Shaping a nanobody against a bacterial PqqD family protein

A helix-borne tyrosine, offering both an aromatic face and a hydroxyl, marks the site on this target, a bacterial PqqD family protein. The site continues across strands that mix hydrophobic and charged side chains. All structures and binding effects described here are computed predictions, not measurements.

The target sequence is: MEFKRHVKWRTEKFGAVIFETLKEKLFITNDIGADILKGIGEGKAADEIVRELAEIYNCDKAVIQKDVNEYIASLTQNGIIAGETE

The starting nanobody is: QVQLVESGGGVVQTGDSLMLSCTVSGHSFSDYIMGWFRQTPRKQREFVAAITSSDGEPIYGNSVKGRFTVSRDNAKNMVYLRMNSLKPEDTAVYFCAVWEFVSNKFTDIQEYGYWGQGTQVTVSS

Backbone model:
Amino acid sequence: MEFKRHVKWRTEKFGAVIFETLKEKLFITNDIGADILKGIGEGKAADEIVRELAEIYNCDKAVIQKDVNEYIASLTQNGIIAGETE
Amino acid sequence: QVQLVESGGGVVQTGDSLMLSCTVSGHSFSDYIMGWFRQTPRKQREFVAAITSSDGEPIYGNSVKGRFTVSRDNAKNMVYLRMNSLKPEDTAVYFCAVWEFVSNKFTDIQEYGYWGQGTQVTVSS
Repeated sequence: MEFKRHVKWRTEKFGAVIFETLKEKLFITNDIGADILKGIGEGKAADEIVRELAEIYNCDKAVIQKDVNEYIASLTQNGIIAGETE
Repeated sequence: QVQLVESGGGVVQTGDSLMLSCTVSGHSFSDYIMGWFRQTPRKQREFVAAITSSDGEPIYGNSVKGRFTVSRDNAKNMVYLRMNSLKPEDTAVYFCAVWEFVSNKFTDIQEYGYWGQGTQVTVSS
């Protein structure tokens, strides 16, 4: 999965801001969401992101897996990232 | 709790400049995301500009980039929109908006936040 060309994002104090430039939609996210975005930008798969976050937050991998999957689904639905389609 | 009042709208001519102001009242403005949207006769609210609490660059809609400048004055609790090289297509009701806090992993800012009542800008040819 990777960011679409028309998407810009950057970290902020509160987490991150995401701008989808074609529809001109602005999204904001918390610190955990920003960490997920960093992993996507580094080309990491969802499973790798989950493992890293579970270590960083000293948290149950199953809980992190659910959060990451829901977040990725939201990003996909809002045209922020693309999977392996097209 | 949070109240926003826009001012500075009016009728101007093509090519003119105008500055909109938004007074934000309430507590804890230092980390707000602040922005401007506009609604035209087409009825869809259009993103104009946003400025975050960080030192990052402001964000602009494609139709206003290079012509409009958003800025903020935290000491006065104000956000501004300087509009240069105005065109008839800039005619709209301009809304100020703020977002106080982000607790969720993903939020479309247009669905949440505090909104002003709007100020009319009309650009004559």

Numbering runs sequentially along each chain and follows no antibody scheme. Substitutions always belong to the binder, and each design is built on and compared with the current lead, initially the starting nanobody.

The thing to know about S54T+I59T+F106Y is that it greatly weakens the predicted interaction. In the lead's CDR2, S54 hydrogen-bonds to target E12 and I59 rests on target V17 and F19. In CDR3, F106 nestles among target I18, F27, Y71, S74, L75 and N78. The variant has no reliable pose, but new hydroxyls at two largely hydrophobic contacts may be costly to bury.

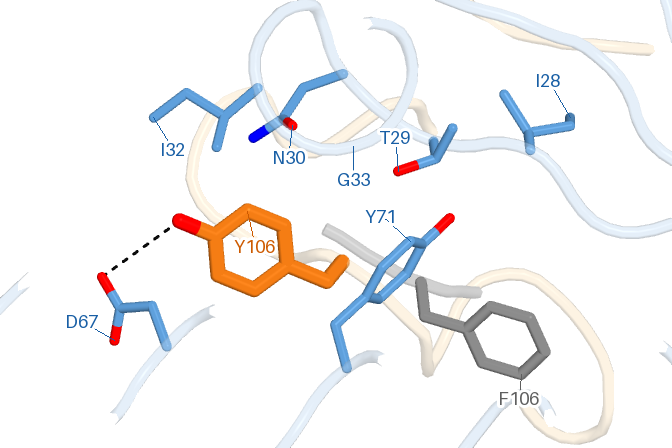
F106Y is shown near target I28, D67 and Y71, with the old side chain gray, the new one orange and target residues blue. These views use one predicted model apiece and draw its polar contacts as dashes; the text counts only contacts that most of the models share.

Incorporating E57I+I59V is expected to reduce affinity sharply, and no dependable binding mode emerges. Binder E57 makes a backbone hydrogen bond to target R10, which isoleucine could keep in principle. Losing the negative charge near that arginine may matter, as may shortening binder I59 over target V17 and F19.

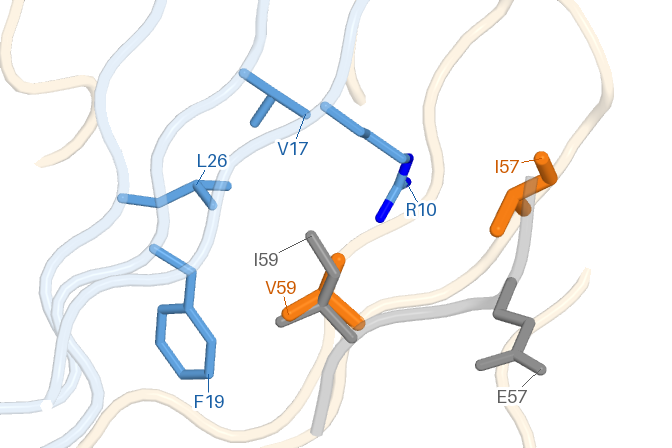
E57I+I59V appears beside target R10, V17, F19 and L26.

Assessed against the target, the I33S+G56R variant is predicted to bind far less strongly than the current lead. CDR1 residue I33 lies against target F14 and I28, while binder G56 only grazes target R10. The variant's placement is uncertain, but serine plausibly gives up hydrophobic contact while arginine brings two positive charges together.

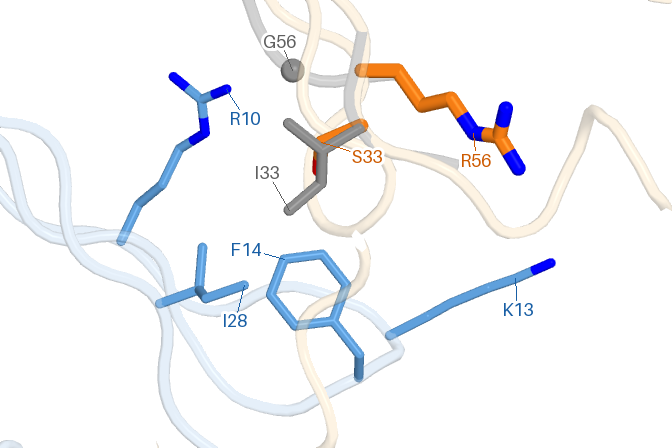
I33S+G56R is overlaid on the lead's pose near target R10, F14 and I28.

With S54K+F106E+D108L, predicted binding deteriorates severely, leaving no trustworthy pose. Binder D108 ordinarily forms a salt bridge with target K25 and touches target F27. Leucine cannot make that bridge, glutamate puts charge in the hydrophobic seat of binder F106, and lysine replaces a hydroxyl bonded to target E12. Any of these could contribute.

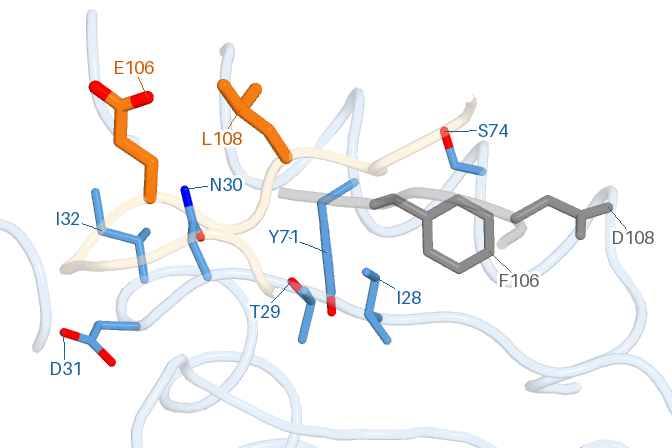
F106E+D108L is overlaid on the lead's pose near target I28, Y71 and S74.

V102Y+K105S+F106N is a probable major impairment in the model. Binder V102 contacts target I28 and T29, and binder K105 leans on target Y71 while pairing with target D67. No convincing complex forms, perhaps because CDR3 loses that charge pair and the ring at 106 while gaining bulk at 102.

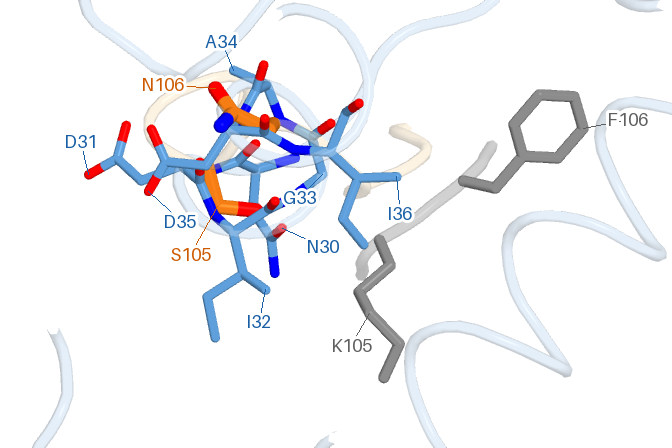
K105S+F106N is superposed on the lead's pose near target N30, I32 and I36.

The thing to know about T52D+N104H+D108Q is that it weakens the modelled interaction drastically. Binder T52 hydrogen-bonds to target E12, and binder N104 pairs its backbone with target N30. The new contacts cannot be placed, although aspartate may repel E12, and neutral glutamine cannot keep the salt bridge to target K25.

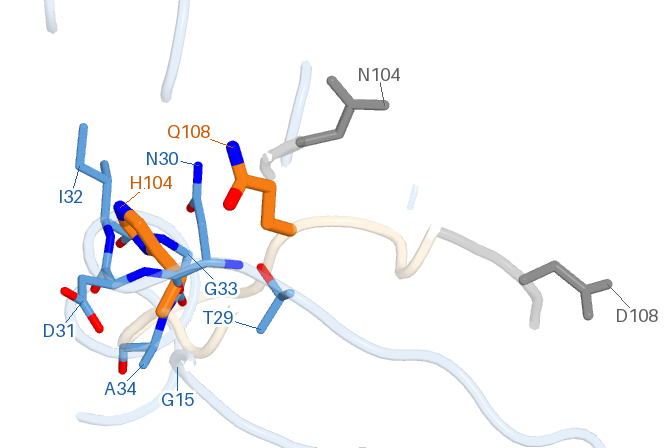
N104H+D108Q is superposed on the lead's pose near target T29, N30 and I32.

Incorporating D31N+T107L is predicted to leave affinity about the same, so the lead stands. Binder position 31 has no persistent target contact before or after. Leucine at 107 keeps threonine's packing and backbone hydrogen bond with target I28. A bond between backbones needs no particular side chain, which may explain the tolerance.

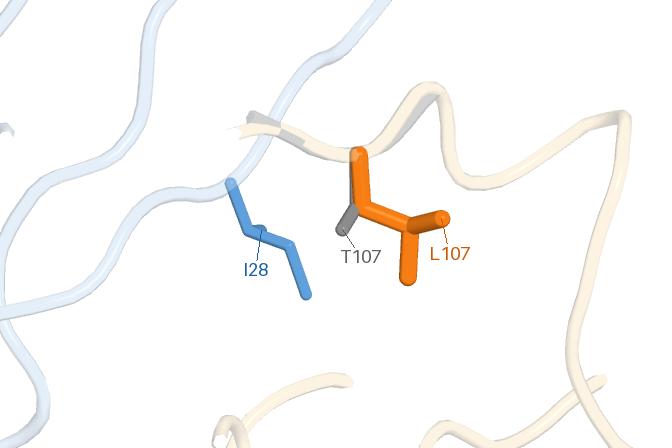
T107L is shown with target I28.

The F106S+D108Y variant is computed to bind less strongly than the current lead. The pose moves, and binder S106 trades broad hydrophobic packing for hydrogen bonds to target N30 and D67. Binder Y108 meets target T29 and N30 in place of K25 and F27. The new contacts apparently fail to repay the losses, which include hydrogen bonds to target E12 and I28.

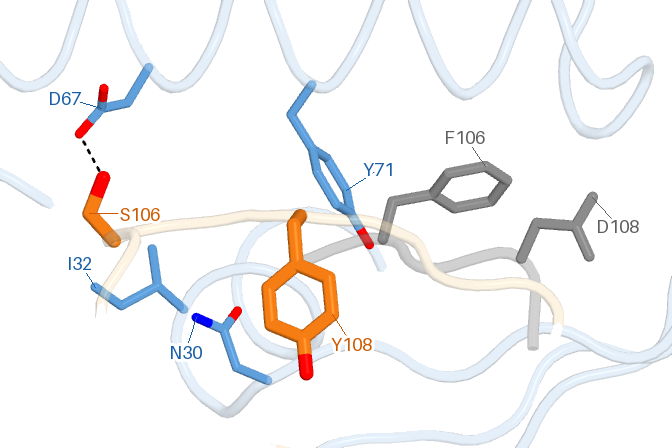
F106S+D108Y is shown near target N30, D67 and Y71, with the old binder laid onto the new pose.

For F106L+I109V, predicted binding deteriorates steeply. Binder I109 pairs its backbone with target L26 and lies against L26 and I28. Both substitutions trim a side chain while keeping it hydrophobic, and without a reliable pose the contacts cannot explain so large a loss.

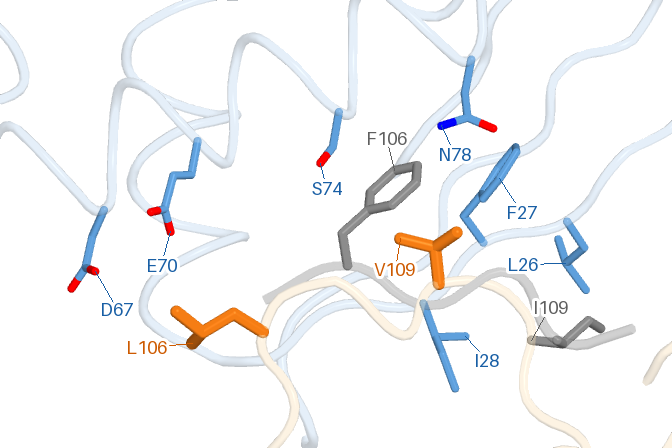
F106L+I109V is overlaid on the lead's pose near target L26, F27, I28 and S74.

I33V+I59G is a probable severe impairment, with no settled arrangement in the prediction. Valine shortens the binder's reach toward target F14 and I28. Glycine removes the side chain covering target V17 and F19 and may also loosen CDR2.

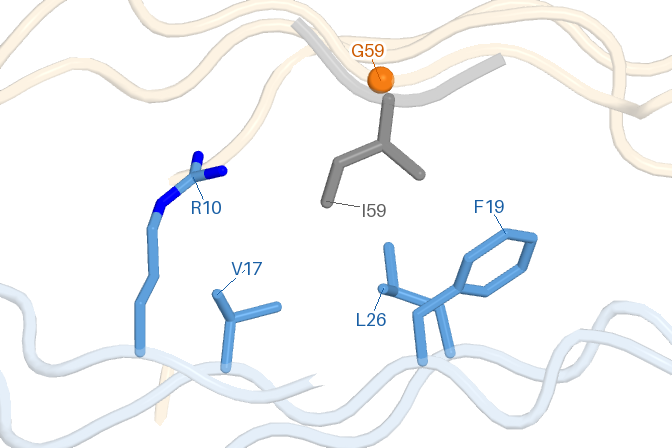
I59G is overlaid on the lead's pose near target V17, F19 and L26.

The thing to know about I33L+F106L is that it strengthens the predicted interaction, making this design the current lead. Binder L106 retains target F27, Y71, S74, L75 and N78, and exchanges I18 for I80. Binder L33 only brushes the target, but binder V102 gains contact with target N30, and binder S103 adds backbone hydrogen bonds with target T29 and N30. CDR3 may therefore sit more snugly. Since F106L fares badly alongside I109V, its value seems to depend on its partners.

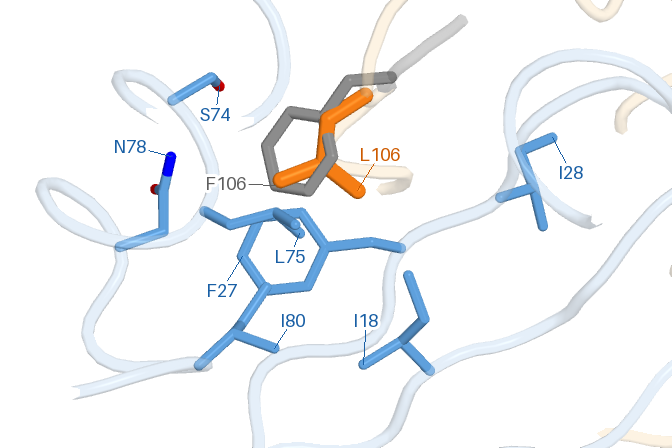
F106L is shown among target I18, F27, L75, N78 and I80.

Incorporating K105L+I109V is expected to change affinity little, and neither is kept. Binder L105 touches target Y71 in place of a backbone bond to target T29. Binder V109 preserves its contacts with target L26 and I28 and adds F27. Valine is tolerated here, so the poor showing of F106L+I109V probably reflects that combination and its background.

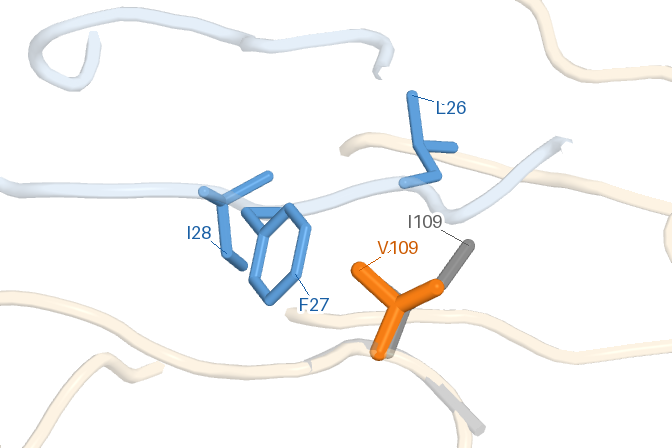
I109V appears beside target L26, F27 and I28.

The T52N+I109D+Q110E variant is predicted to bind far less strongly than the current lead and finds no credible pose. Binder Q110 only skims target K25, whereas binder T52 engages target E12 and F14. Asparagine may disturb that fit, and aspartate at 109 seems poorly suited to hydrophobic target L26 and I28.

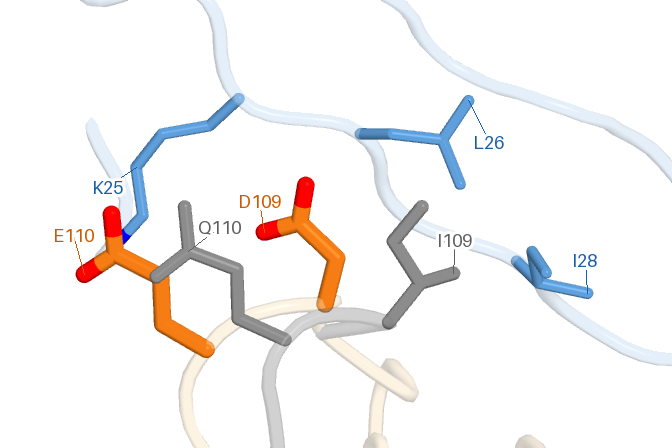
I109D+Q110E is shown with target K25, L26 and I28.

With L106E+D108E, computed binding deteriorates greatly. Binder E108 keeps the salt bridge to target K25. Binder E106 hydrogen-bonds to target S74 and N78 but loses L75 and I80, and binder V102 also loses packing. The likelier cost is stripping water from a carboxylate at 106, which hydrogen bonds may not repay.

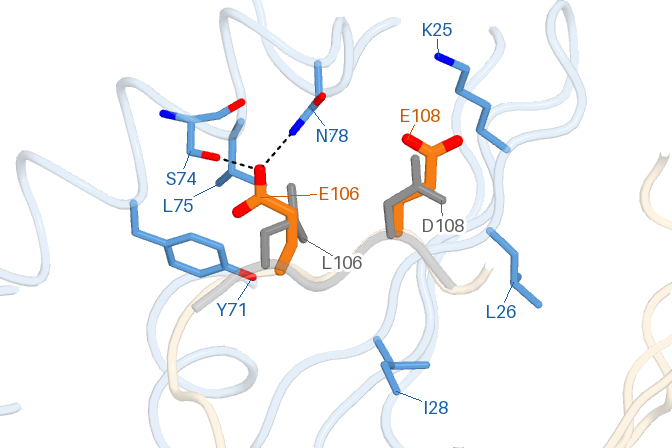
L106E+D108E appears with target K25, Y71, S74 and N78.

T52I+E57F+L106F is a probable impairment to modelled binding. Binder F106 recovers its original contacts, and binder F57 lies on target R10 without the earlier backbone bond. Binder I52 reaches target V17 but cannot hydrogen-bond to target E12, while binder D55 pairs with R10 yet approaches the like-charged E12. The lost hydrogen bonds may outweigh the gains, though no single substitution is isolated.

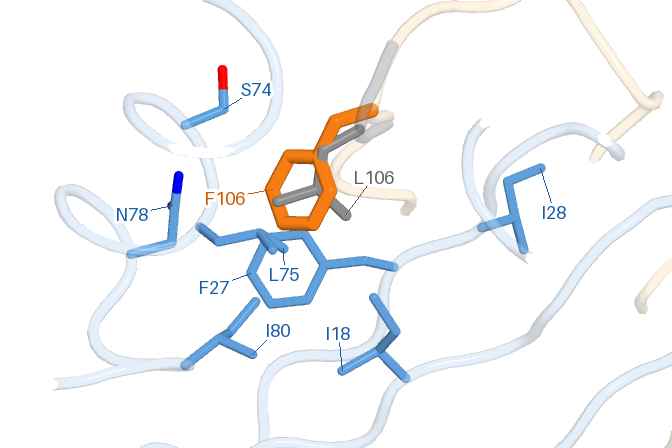
L106F is shown among target I18, F27, L75 and I80.

The thing to know about Y32A+T52S+V102T is that it strengthens the predicted interaction, and all three pass into the current lead. Binder S52 keeps the hydrogen bond to target E12 with less bulk. Binder A32 and T102 make no lasting contact, although Y32 grazes target F14 and V102 packs there in the previous lead. The pose rearranges, bringing binder L33 onto target I28 and letting binder W99 hydrogen-bond to the backbone of target L26. The benefit plausibly comes from this reseating.

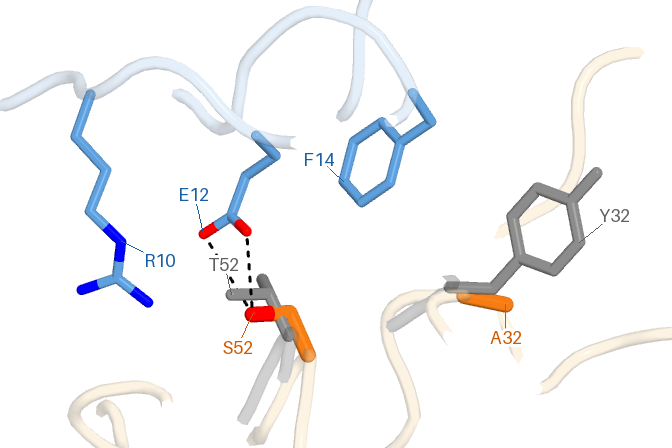
Y32A+T52S appears near target R10, E12 and F14.

Incorporating S52T+S54I+Q110E is predicted to reduce affinity greatly. Binder T52 still bonds to target E12, and position 54 stays out of steady contact. Binder E110 gains a salt bridge to target K25 but loses its backbone pairing with target I28. The pose shifts and the recent gains at binder L33 and W99 vanish, suggesting that one salt bridge cannot replace the wider fit.

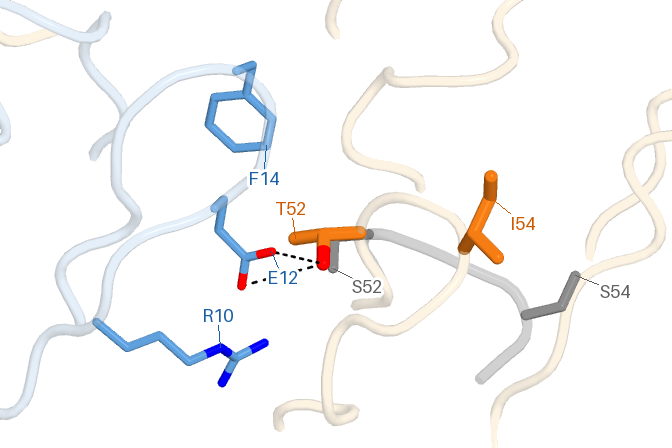
S52T+S54I appears near target R10, E12 and F14.

The K105I+I109T variant is computed to bind about as strongly as the current lead and is not retained. Binder I105 gives up a salt bridge with target E70 for contacts with target T29 and Y71. Binder T109 leaves those two residues and hydrogen-bonds to the backbone of target L26. Gains and losses in the altered pose appear to balance.

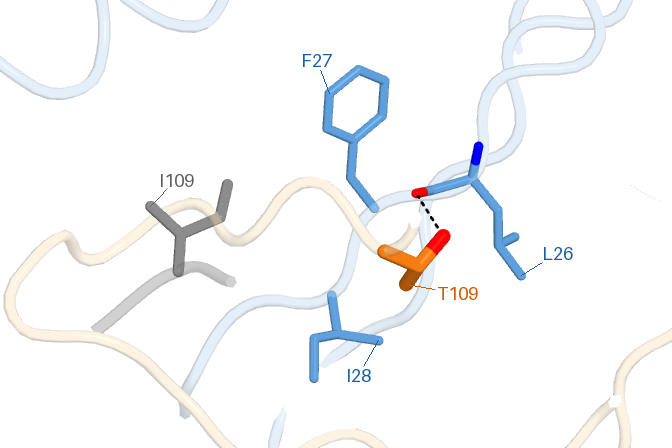
I109T is shown near target L26, F27 and I28, with the old binder laid onto the new pose.

For W99F+F101P, predicted binding deteriorates. Binder P101 still touches target F14, I28, T29 and N30. Binder F99, lacking tryptophan's ring NH, loses the hydrogen bond to target L26 and scarcely reaches I28. This points toward position 99, although proline's constraint on the backbone could also drive the accompanying change of pose.

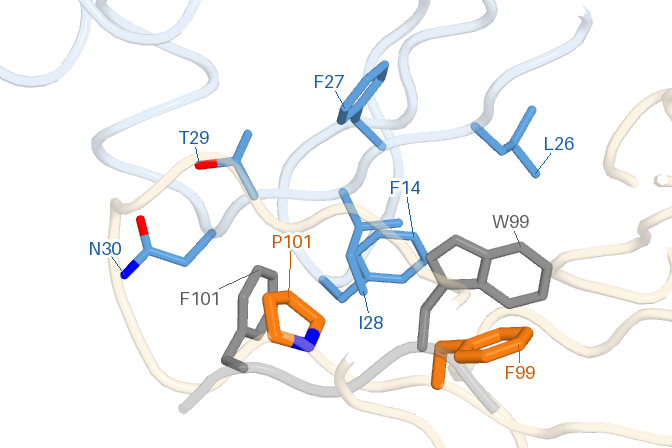
W99F+F101P is shown with target F14, L26, I28 and N30.

The best design overall carries Y32A+I33L+T52S+V102T+F106L. It is predicted to bind far better than the start, with moderate confidence in its modelled interface.

Its sequence is: QVQLVESGGGVVQTGDSLMLSCTVSGHSFSDALMGWFRQTPRKQREFVAAISSSDGEPIYGNSVKGRFTVSRDNAKNMVYLRMNSLKPEDTAVYFCAVWEFTSNKLTDIQEYGYWGQGTQVTVSS

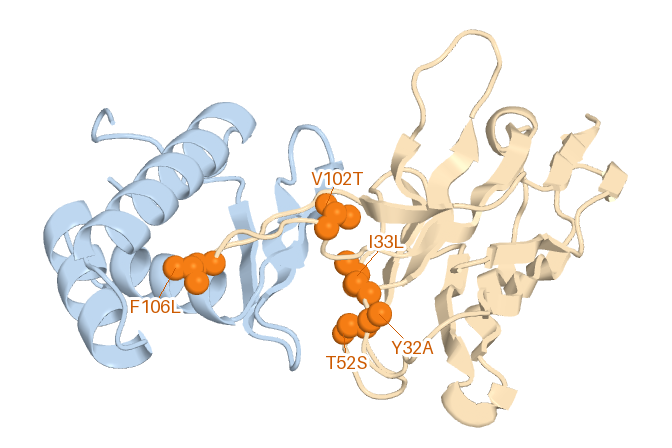
The whole complex shows the target in pale blue and the binder in pale orange, with side chains that differ from the start as orange spheres.

The predictions favor a binder that covers the target's strands with hydrophobic side chains. Binder L33 and W99 cover target L26 and I28, binder F47 and I59 share target F19, and binder F101 reaches target F14. Polar anchors complete the fit: a small hydroxyl at binder 52 for target E12, the tryptophan NH at 99 for the backbone of target L26, and backbone pairing from binder D108 and Q110 to target N30 and I28. Binder D31, K105 and E111 complement the charges of target K13, E70 and K25, respectively.

On the helical side, the favored pose puts aliphatic binder L106 against target I32 and I64, while binder I109 takes over target F27 and Y71. The predictions disfavor designs that shrink binder 59, put polar or charged residues at 106, remove the hydroxyl at 52 or place an acid at 109 or 110. These warnings come from combined substitutions, and because CDR3 can reseat, even a conservative change needs judging together with its neighbors.